# Designing a nanobody against an ArsR-type helix-turn-helix protein

The target is an ArsR-type helix-turn-helix domain-containing protein from Archaeoglobales.

Target sequence: MIICRKYFMEILLLLDESPMSFNELARVLKAYPDTLTRRLKEMKNAGLITDSRREGKLRYELTEKGRKAAKLVKDLRRILDELNEVIQE

Starting nanobody: QVQLVESGGGSVQAGGSLRLSCAASGKTSLIRAMGWFRQAPGKEREGVAALDTRSGRTYYADSVKGRFTVSLDNAKNTVYLQMNSLKPEDTALYYCAADRWRLVNYLEPALYQYWGQGTQVTVSA

Predicted starting complex, target first:
């Protein structure tokens, strides 16, 4: 499942804040370039992100589907927190 | 549900020191990351110092290394930021943040789920 792949959720959370270039994502995620390239290709193919060109610079940004997914990731993290609290009772 | 309350902000002259505190309350036993972030007027929020609550590993922005120290008092669920040798460029609203997960980057604000309301630090020349 793509949602379990390394960096998937972090990329959604980061791009929900602002568009970012490949190099910016790699630096923030401390990601190896090959892994990040594969993930971004998978997310683009899934319709979650797109390339955008602003002032001659290529950046990734969320599509409308991607913004919906980012909101769901935030909800998922909250639900996982609640489940973990139940388990720790 | 975790609530974070910062305190200890204020005004000091350059070269002075301040100690910030962030008290966590609510369901704090599962917090894995805690950190300090700051935002100066007209700038984006940036990571300052953070720690992993289980391993104790600490992370610092290059601009504060050697001057700031982050620490945790587990008994009080309180994280501290000791700020020494303060400079005017350290002037900002300082936020405490926490998250339940190990983070790929402990100084990245977008990855943190819980936030305090902030405490102001002002450093005069």
């Amino acid at each position: 499942m793509i949602i379990c792949r390394k960096y998937f959720m972090e990329i959604l959370l980061l791009l929900d804040e602002s568009p970012m270039s490949f190099n910016e994502l790699a630096r923030v995620l401390k990601a190896y370039p090959d892994t990040l390239t594969r993930r971004l290709k998978e997310m683009k193919n899934a319709g979650l992100i797109t390339d955008s060109r602003r002032e001659g610079k290529l950046r990734y940004e969320l599509t409308e589907k991607g913004r919906k997914a980012a909101k769901l990731v935030k909800d998922l993290r909250r639900i996982l927190d609640e489940l973990n609290e139940v388990i720790q009772e | 549900q975790v609530q974070l309350v910062e305190s200890g902000g204020g005004s000091v002259q350059a070269g002075g020191s301040l100690r910030l505190s962030c008290a966590a309350s609510g369901k704090t036993s599962l917090i894995r990351a805690m950190g300090w972030f700051r935002q100066a007027p007209g700038k984006e929020r940036e990571g300052v110092a953070a720690l992993d609550t289980r391993s104790g590993r600490t992370y610092y922005a290059d601009s504060v290394k050697g001057r700031f120290t982050v620490s945790l008092d587990n008994a009080k669920n309180t994280v501290y930021l000791q700020m020494n040798s303060l400079k005017p460029e350290d002037t900002a609203l300082y936020y405490c943040a926490a998250d339940r997960w190990r983070l790929v980057n402990y100084l990245e604000p977008a990855l943190y789920q819980y936030w305090g309301q902030g405490t102001q630090v002002t450093v005069s020349a």

The target's site is largely helical, combining leucines, Val28 and acidic residues between positions 10 and 30 with a highly charged stretch from Arg77 to Glu85. Numbering is sequential along each chain, with no antibody scheme.

All structures and binding effects here are model predictions, and experiments might disagree. Each design is compared with the template, the best so far, which is initially the starting nanobody.

## 1. V104I and Q113K

Problem: What do V104I and Q113K do to binding?

Solution: They weaken predicted binding. These CDR3 changes enlarge a hydrophobic side chain and add positive charge. Neither template nor variant docks reliably, so contacts offer no explanation.

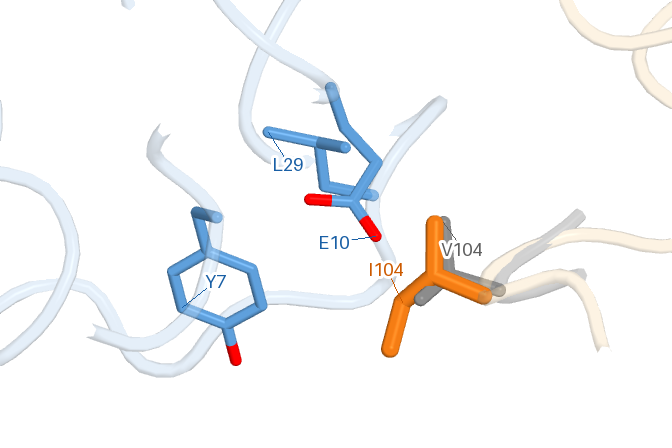
V104I near target Tyr7, Glu10 and Leu29, with the old side chain gray, the new orange and target residues blue. Each close-up shows one of several predicted models, with close polar atoms joined by dashes; the text follows the consensus of the predictions, so the two can differ.

## 2. N105V and E108F

Problem: Is the N105V, E108F variant worse than the template?

Solution: Yes, it is predicted to be worse. Two polar CDR3 residues turn hydrophobic, and the binder's position remains uncertain.

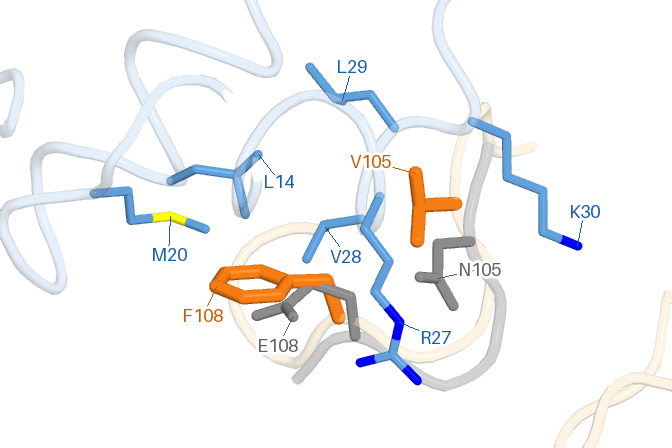
N105V and E108F near target Leu14, Val28 and Leu29.

## 3. K27E

Problem: Does K27E give a stronger binder, a weaker one, or no change?

Solution: A weaker one, by prediction. Reversing this CDR1 charge might be unwelcome at an acid-rich site, but no dependable contacts confirm that.

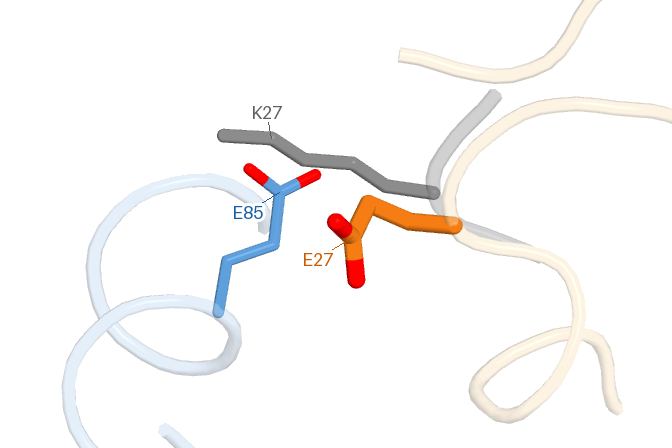
K27E near target Glu85.

## 4. Q113V

Problem: How does predicted affinity respond to Q113V?

Solution: It falls. Valine removes a hydrogen-bonding amide from CDR3, though with docking unresolved, no lost partner can be named.

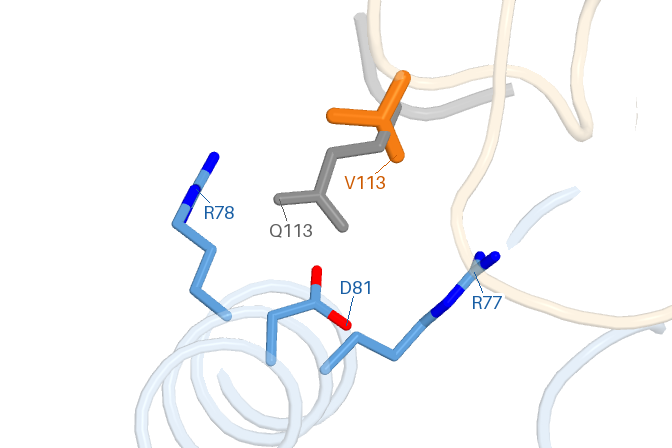
Q113V near target Arg77, Arg78 and Asp81.

## 5. D99P and E108Y

Problem: Would D99P with E108Y make the binder better?

Solution: Probably not; the prediction looks worse. CDR3 trades two acids for a rigid proline and an aromatic ring, and still finds no clear placement.

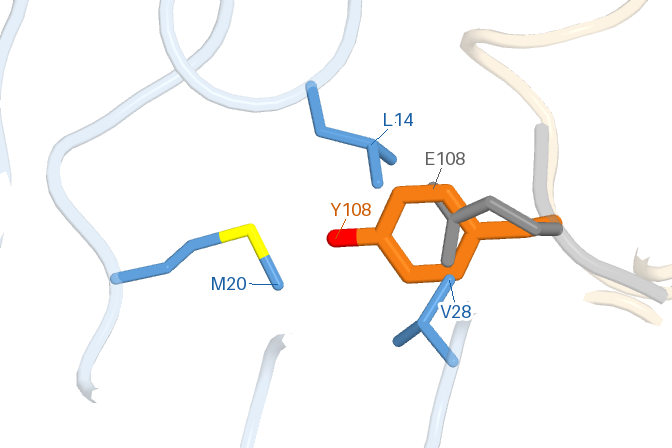
E108Y near target Leu14, Met20 and Val28.

## 6. R100G and L111K

Problem: What verdict would you give R100G with L111K?

Solution: Unfavourable; predicted binding goes down. CDR3 loses a long, charged side chain and swaps leucine for lysine. No trustworthy pose shows which matters.

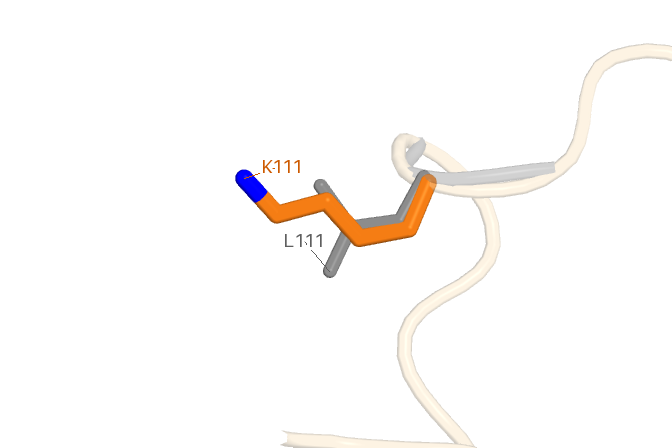
L111K, with the old binder laid onto the new pose.

## 7. R100G

Problem: What does R100G alone do to binding?

Solution: It strengthens predicted binding, and this design becomes the template. A credible pose appears, with Gly100 just grazing target Asp81. Removing arginine's bulk, or freeing the backbone, may let CDR3 settle.

Binder Leu111 now rests against target Glu10 and Leu13. Design 6 differs only by Lys111, suggesting that this spot prefers a hydrophobic side chain.

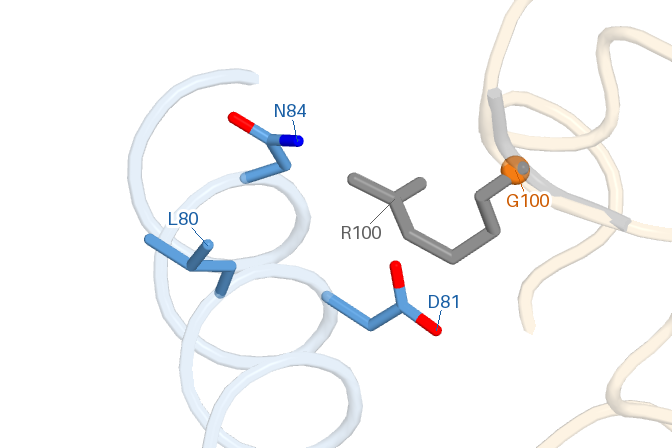
R100G near target Leu80, Asp81 and Asn84.

## 8. L111W and Y114R

Problem: Is the L111W, Y114R variant worse than the template?

Solution: Yes, far worse in the model, and the pose becomes unreliable. In the template's CDR3, Leu111 adds to its packing a backbone hydrogen bond with target Arg77, while Tyr114 hydrogen-bonds to target Asp81. Tryptophan may be too large, or arginine a poor substitute; the pair cannot separate these.

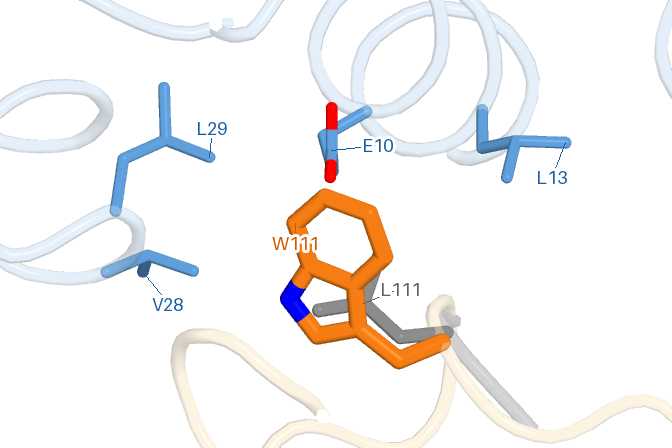
L111W, laid onto the earlier design's pose, near target Glu10, Leu13, Val28 and Leu29.

## 9. Q113D

Problem: Sort Q113D: stronger binder, weaker binder, or no change?

Solution: A much weaker predicted binder, with no settled pose. The template's Gln113 hydrogen-bonds to target Asp81. Aspartate cannot donate that bond and brings a like charge, plausibly costly in this template.

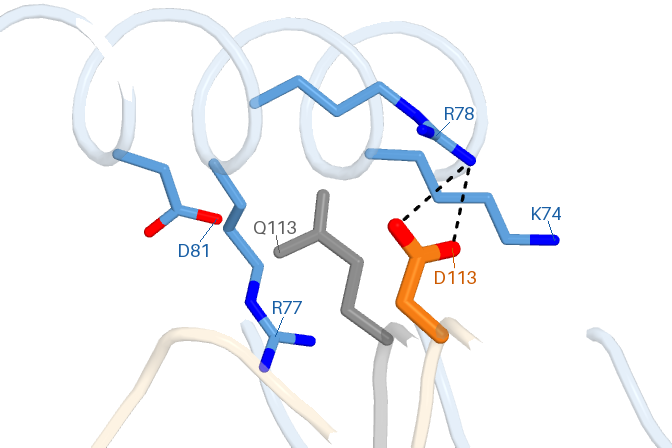
Q113D near target Lys74, Arg77, Arg78 and Asp81.

## 10. S29H and V104A

Problem: Describe the change in predicted affinity from S29H with V104A.

Solution: It falls, and docking turns uncertain. Ser29 in CDR1 has no consistent target contact, whereas Val104 leans on target Leu29. Alanine may give up that hydrophobic packing, though histidine could also contribute.

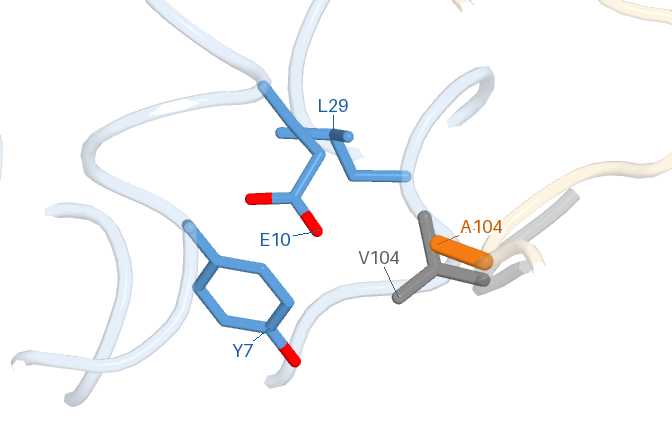
V104A near target Tyr7, Glu10 and Leu29.

## 11. W101Q and L111F

Problem: Would W101Q with L111F make the binder better?

Solution: Probably, yes; predicted binding improves, and both changes enter the template. Phe111 keeps leucine's contacts and also reaches target Leu14, so its ring may fill the hydrophobic patch better.

In CDR3, Trp101 packs against target Leu80 and hydrogen-bonds to Asp81, whereas Gln101 only brushes Arg77, Asp81 and Asn84. Binder Val104 and Asn105 also lose their packing on target Leu29 and Val28, respectively. The pair gains despite these losses, but neither change can claim the credit alone.

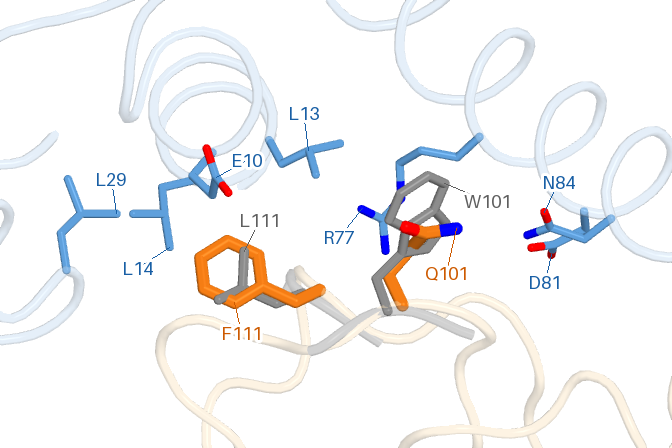
L111F and W101Q near target Leu13, Leu14, Arg77 and Asp81.

## 12. S29F and N105G

Problem: What verdict would you give S29F with N105G?

Solution: Strongly unfavourable; predicted binding drops and the pose is no longer dependable. In this template, Ser29 hydrogen-bonds to target Gln88, and Asn105 to the backbone of target Val28. Neither replacement has a side chain able to make such bonds, which may explain the drop.

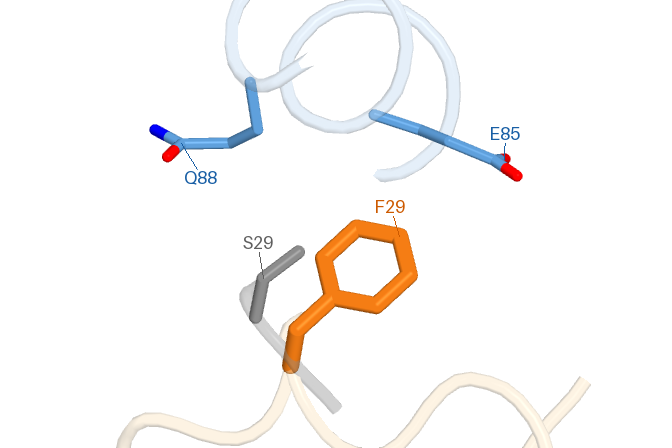
S29F near target Glu85 and Gln88.

## 13. E108A

Problem: What does E108A do to binding?

Solution: Nothing notable; predicted binding holds steady, and the template stays. Glu108 lies against target Leu14 and Val28, while alanine only skims Val28. New packing, of binder Val104 on target Leu29 and binder Ala110 on target Glu17, may compensate.

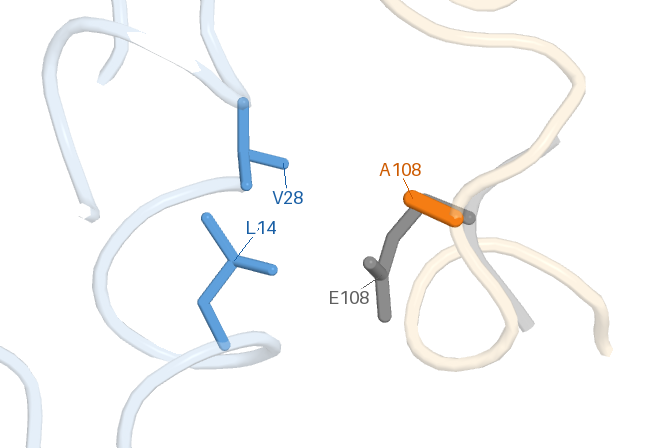
E108A near target Leu14 and Val28.

## 14. N105W and F111Y

Problem: Is the N105W, F111Y variant worse than the template?

Solution: Yes, it is predicted to be far worse, with no reliable docking. Tryptophan puts bulk where Asn105 bonds to the backbone of target Val28, and tyrosine adds a hydroxyl where Phe111 meets target Leu13 and Leu14. Either could spoil the fit.

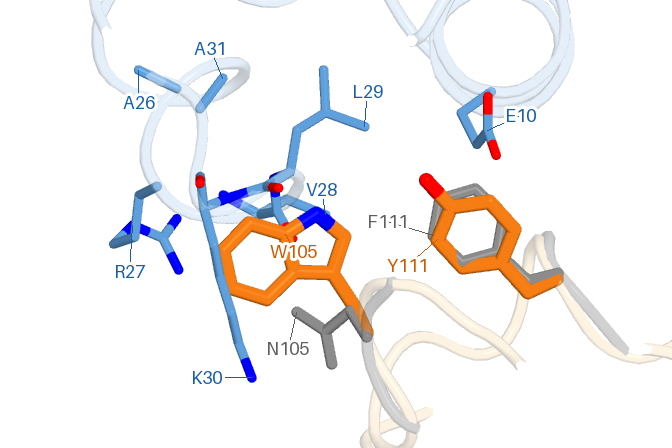
F111Y and N105W, laid onto the earlier design's pose, near target Glu10, Val28 and Leu29.

## 15. Q113D

Problem: On the present template, is Q113D stronger, weaker, or no change?

Solution: Much weaker by prediction, again without a credible pose. Gln113 here packs against target Arg77 and hydrogen-bonds to Asp81. Aspartate would bring negative charge near both target Asp81 and binder Asp99, which already forms a salt bridge with Arg77.

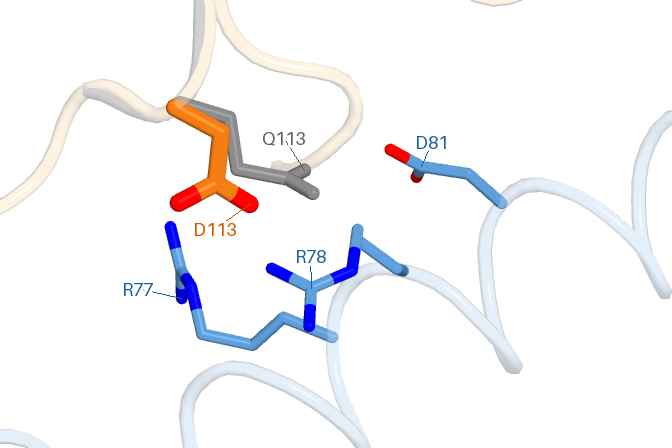
Q113D, laid onto the earlier design's pose, near target Arg77, Arg78 and Asp81.

## 16. D99T and Q113D

Problem: How does predicted affinity respond to D99T with Q113D?

Solution: It rises sharply, and both changes are kept. Thr99 hydrogen-bonds to target Arg77, while Asp113 takes over the salt bridge, retains the packing on Arg77 and adds a backbone hydrogen bond with Arg78, despite lying near Asp81. Binder Gln101, Val104 and Tyr114 gain packing on target Arg77, Leu29 and Arg78, respectively.

Only D99T separates this from design 15, so aspartates at both 99 and 113 may repel each other or compete for Arg77. D99T alone is untested.

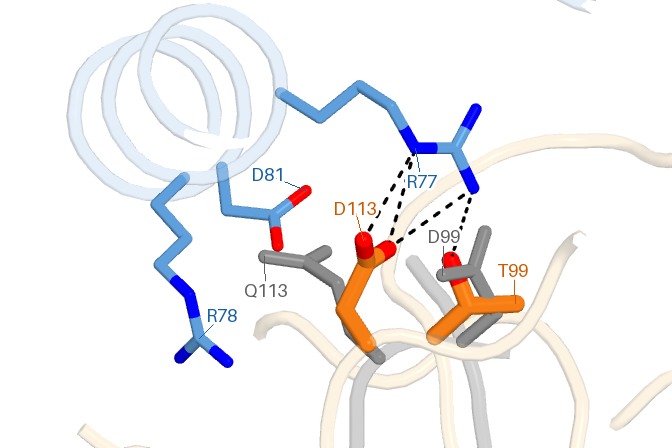
D99T and Q113D near target Arg77, Arg78 and Asp81.

## What the target wants

Design 16 is the best overall, carrying D99T, R100G, W101Q, L111F and Q113D. Its modelled interface is confident, and its predicted binding far exceeds the start's.

Final sequence: QVQLVESGGGSVQAGGSLRLSCAASGKTSLIRAMGWFRQAPGKEREGVAALDTRSGRTYYADSVKGRFTVSLDNAKNTVYLQMNSLKPEDTALYYCAATGQRLVNYLEPAFYDYWGQGTQVTVSA

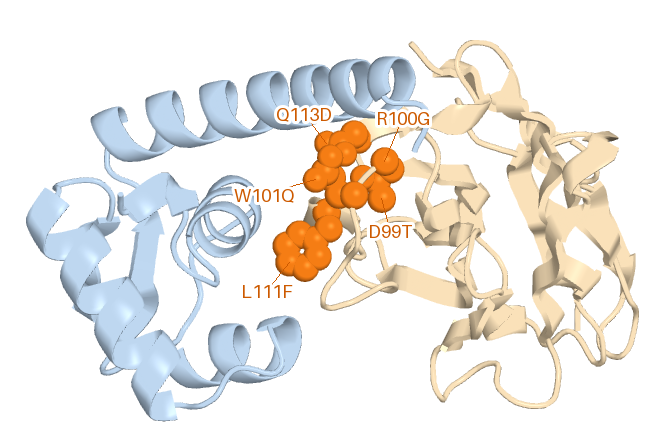
The final complex, with target pale blue, binder pale orange and side chains that differ from the start as orange spheres.

The predictions favour a CDR3 that covers the hydrophobic patch: Phe111 against target Glu10, Leu13, Leu14 and Val28, Ala110 on Leu14, and Val104 on Leu29. Binder Asn105 supplies a hydrogen bond to the backbone of target Val28, while position 108 tolerates glutamate or alanine.

On the charged helix, they favour one acid for target Arg77, best supplied by Asp113 alongside neutral Thr99, with glycine at binder position 100. Binder Gln101 and Tyr114 hydrogen-bond to target Asp81. From CDR1, Leu30 packs against Asp81, and Lys27 forms a salt bridge with target Glu85.

They disfavour aspartate at both 99 and 113, glutamate at 27, valine at 113 and lysine at 111. Tryptophan or tyrosine at 111 and replacements at 29, 104, 105 or 114 also look risky, though these appear only in paired changes.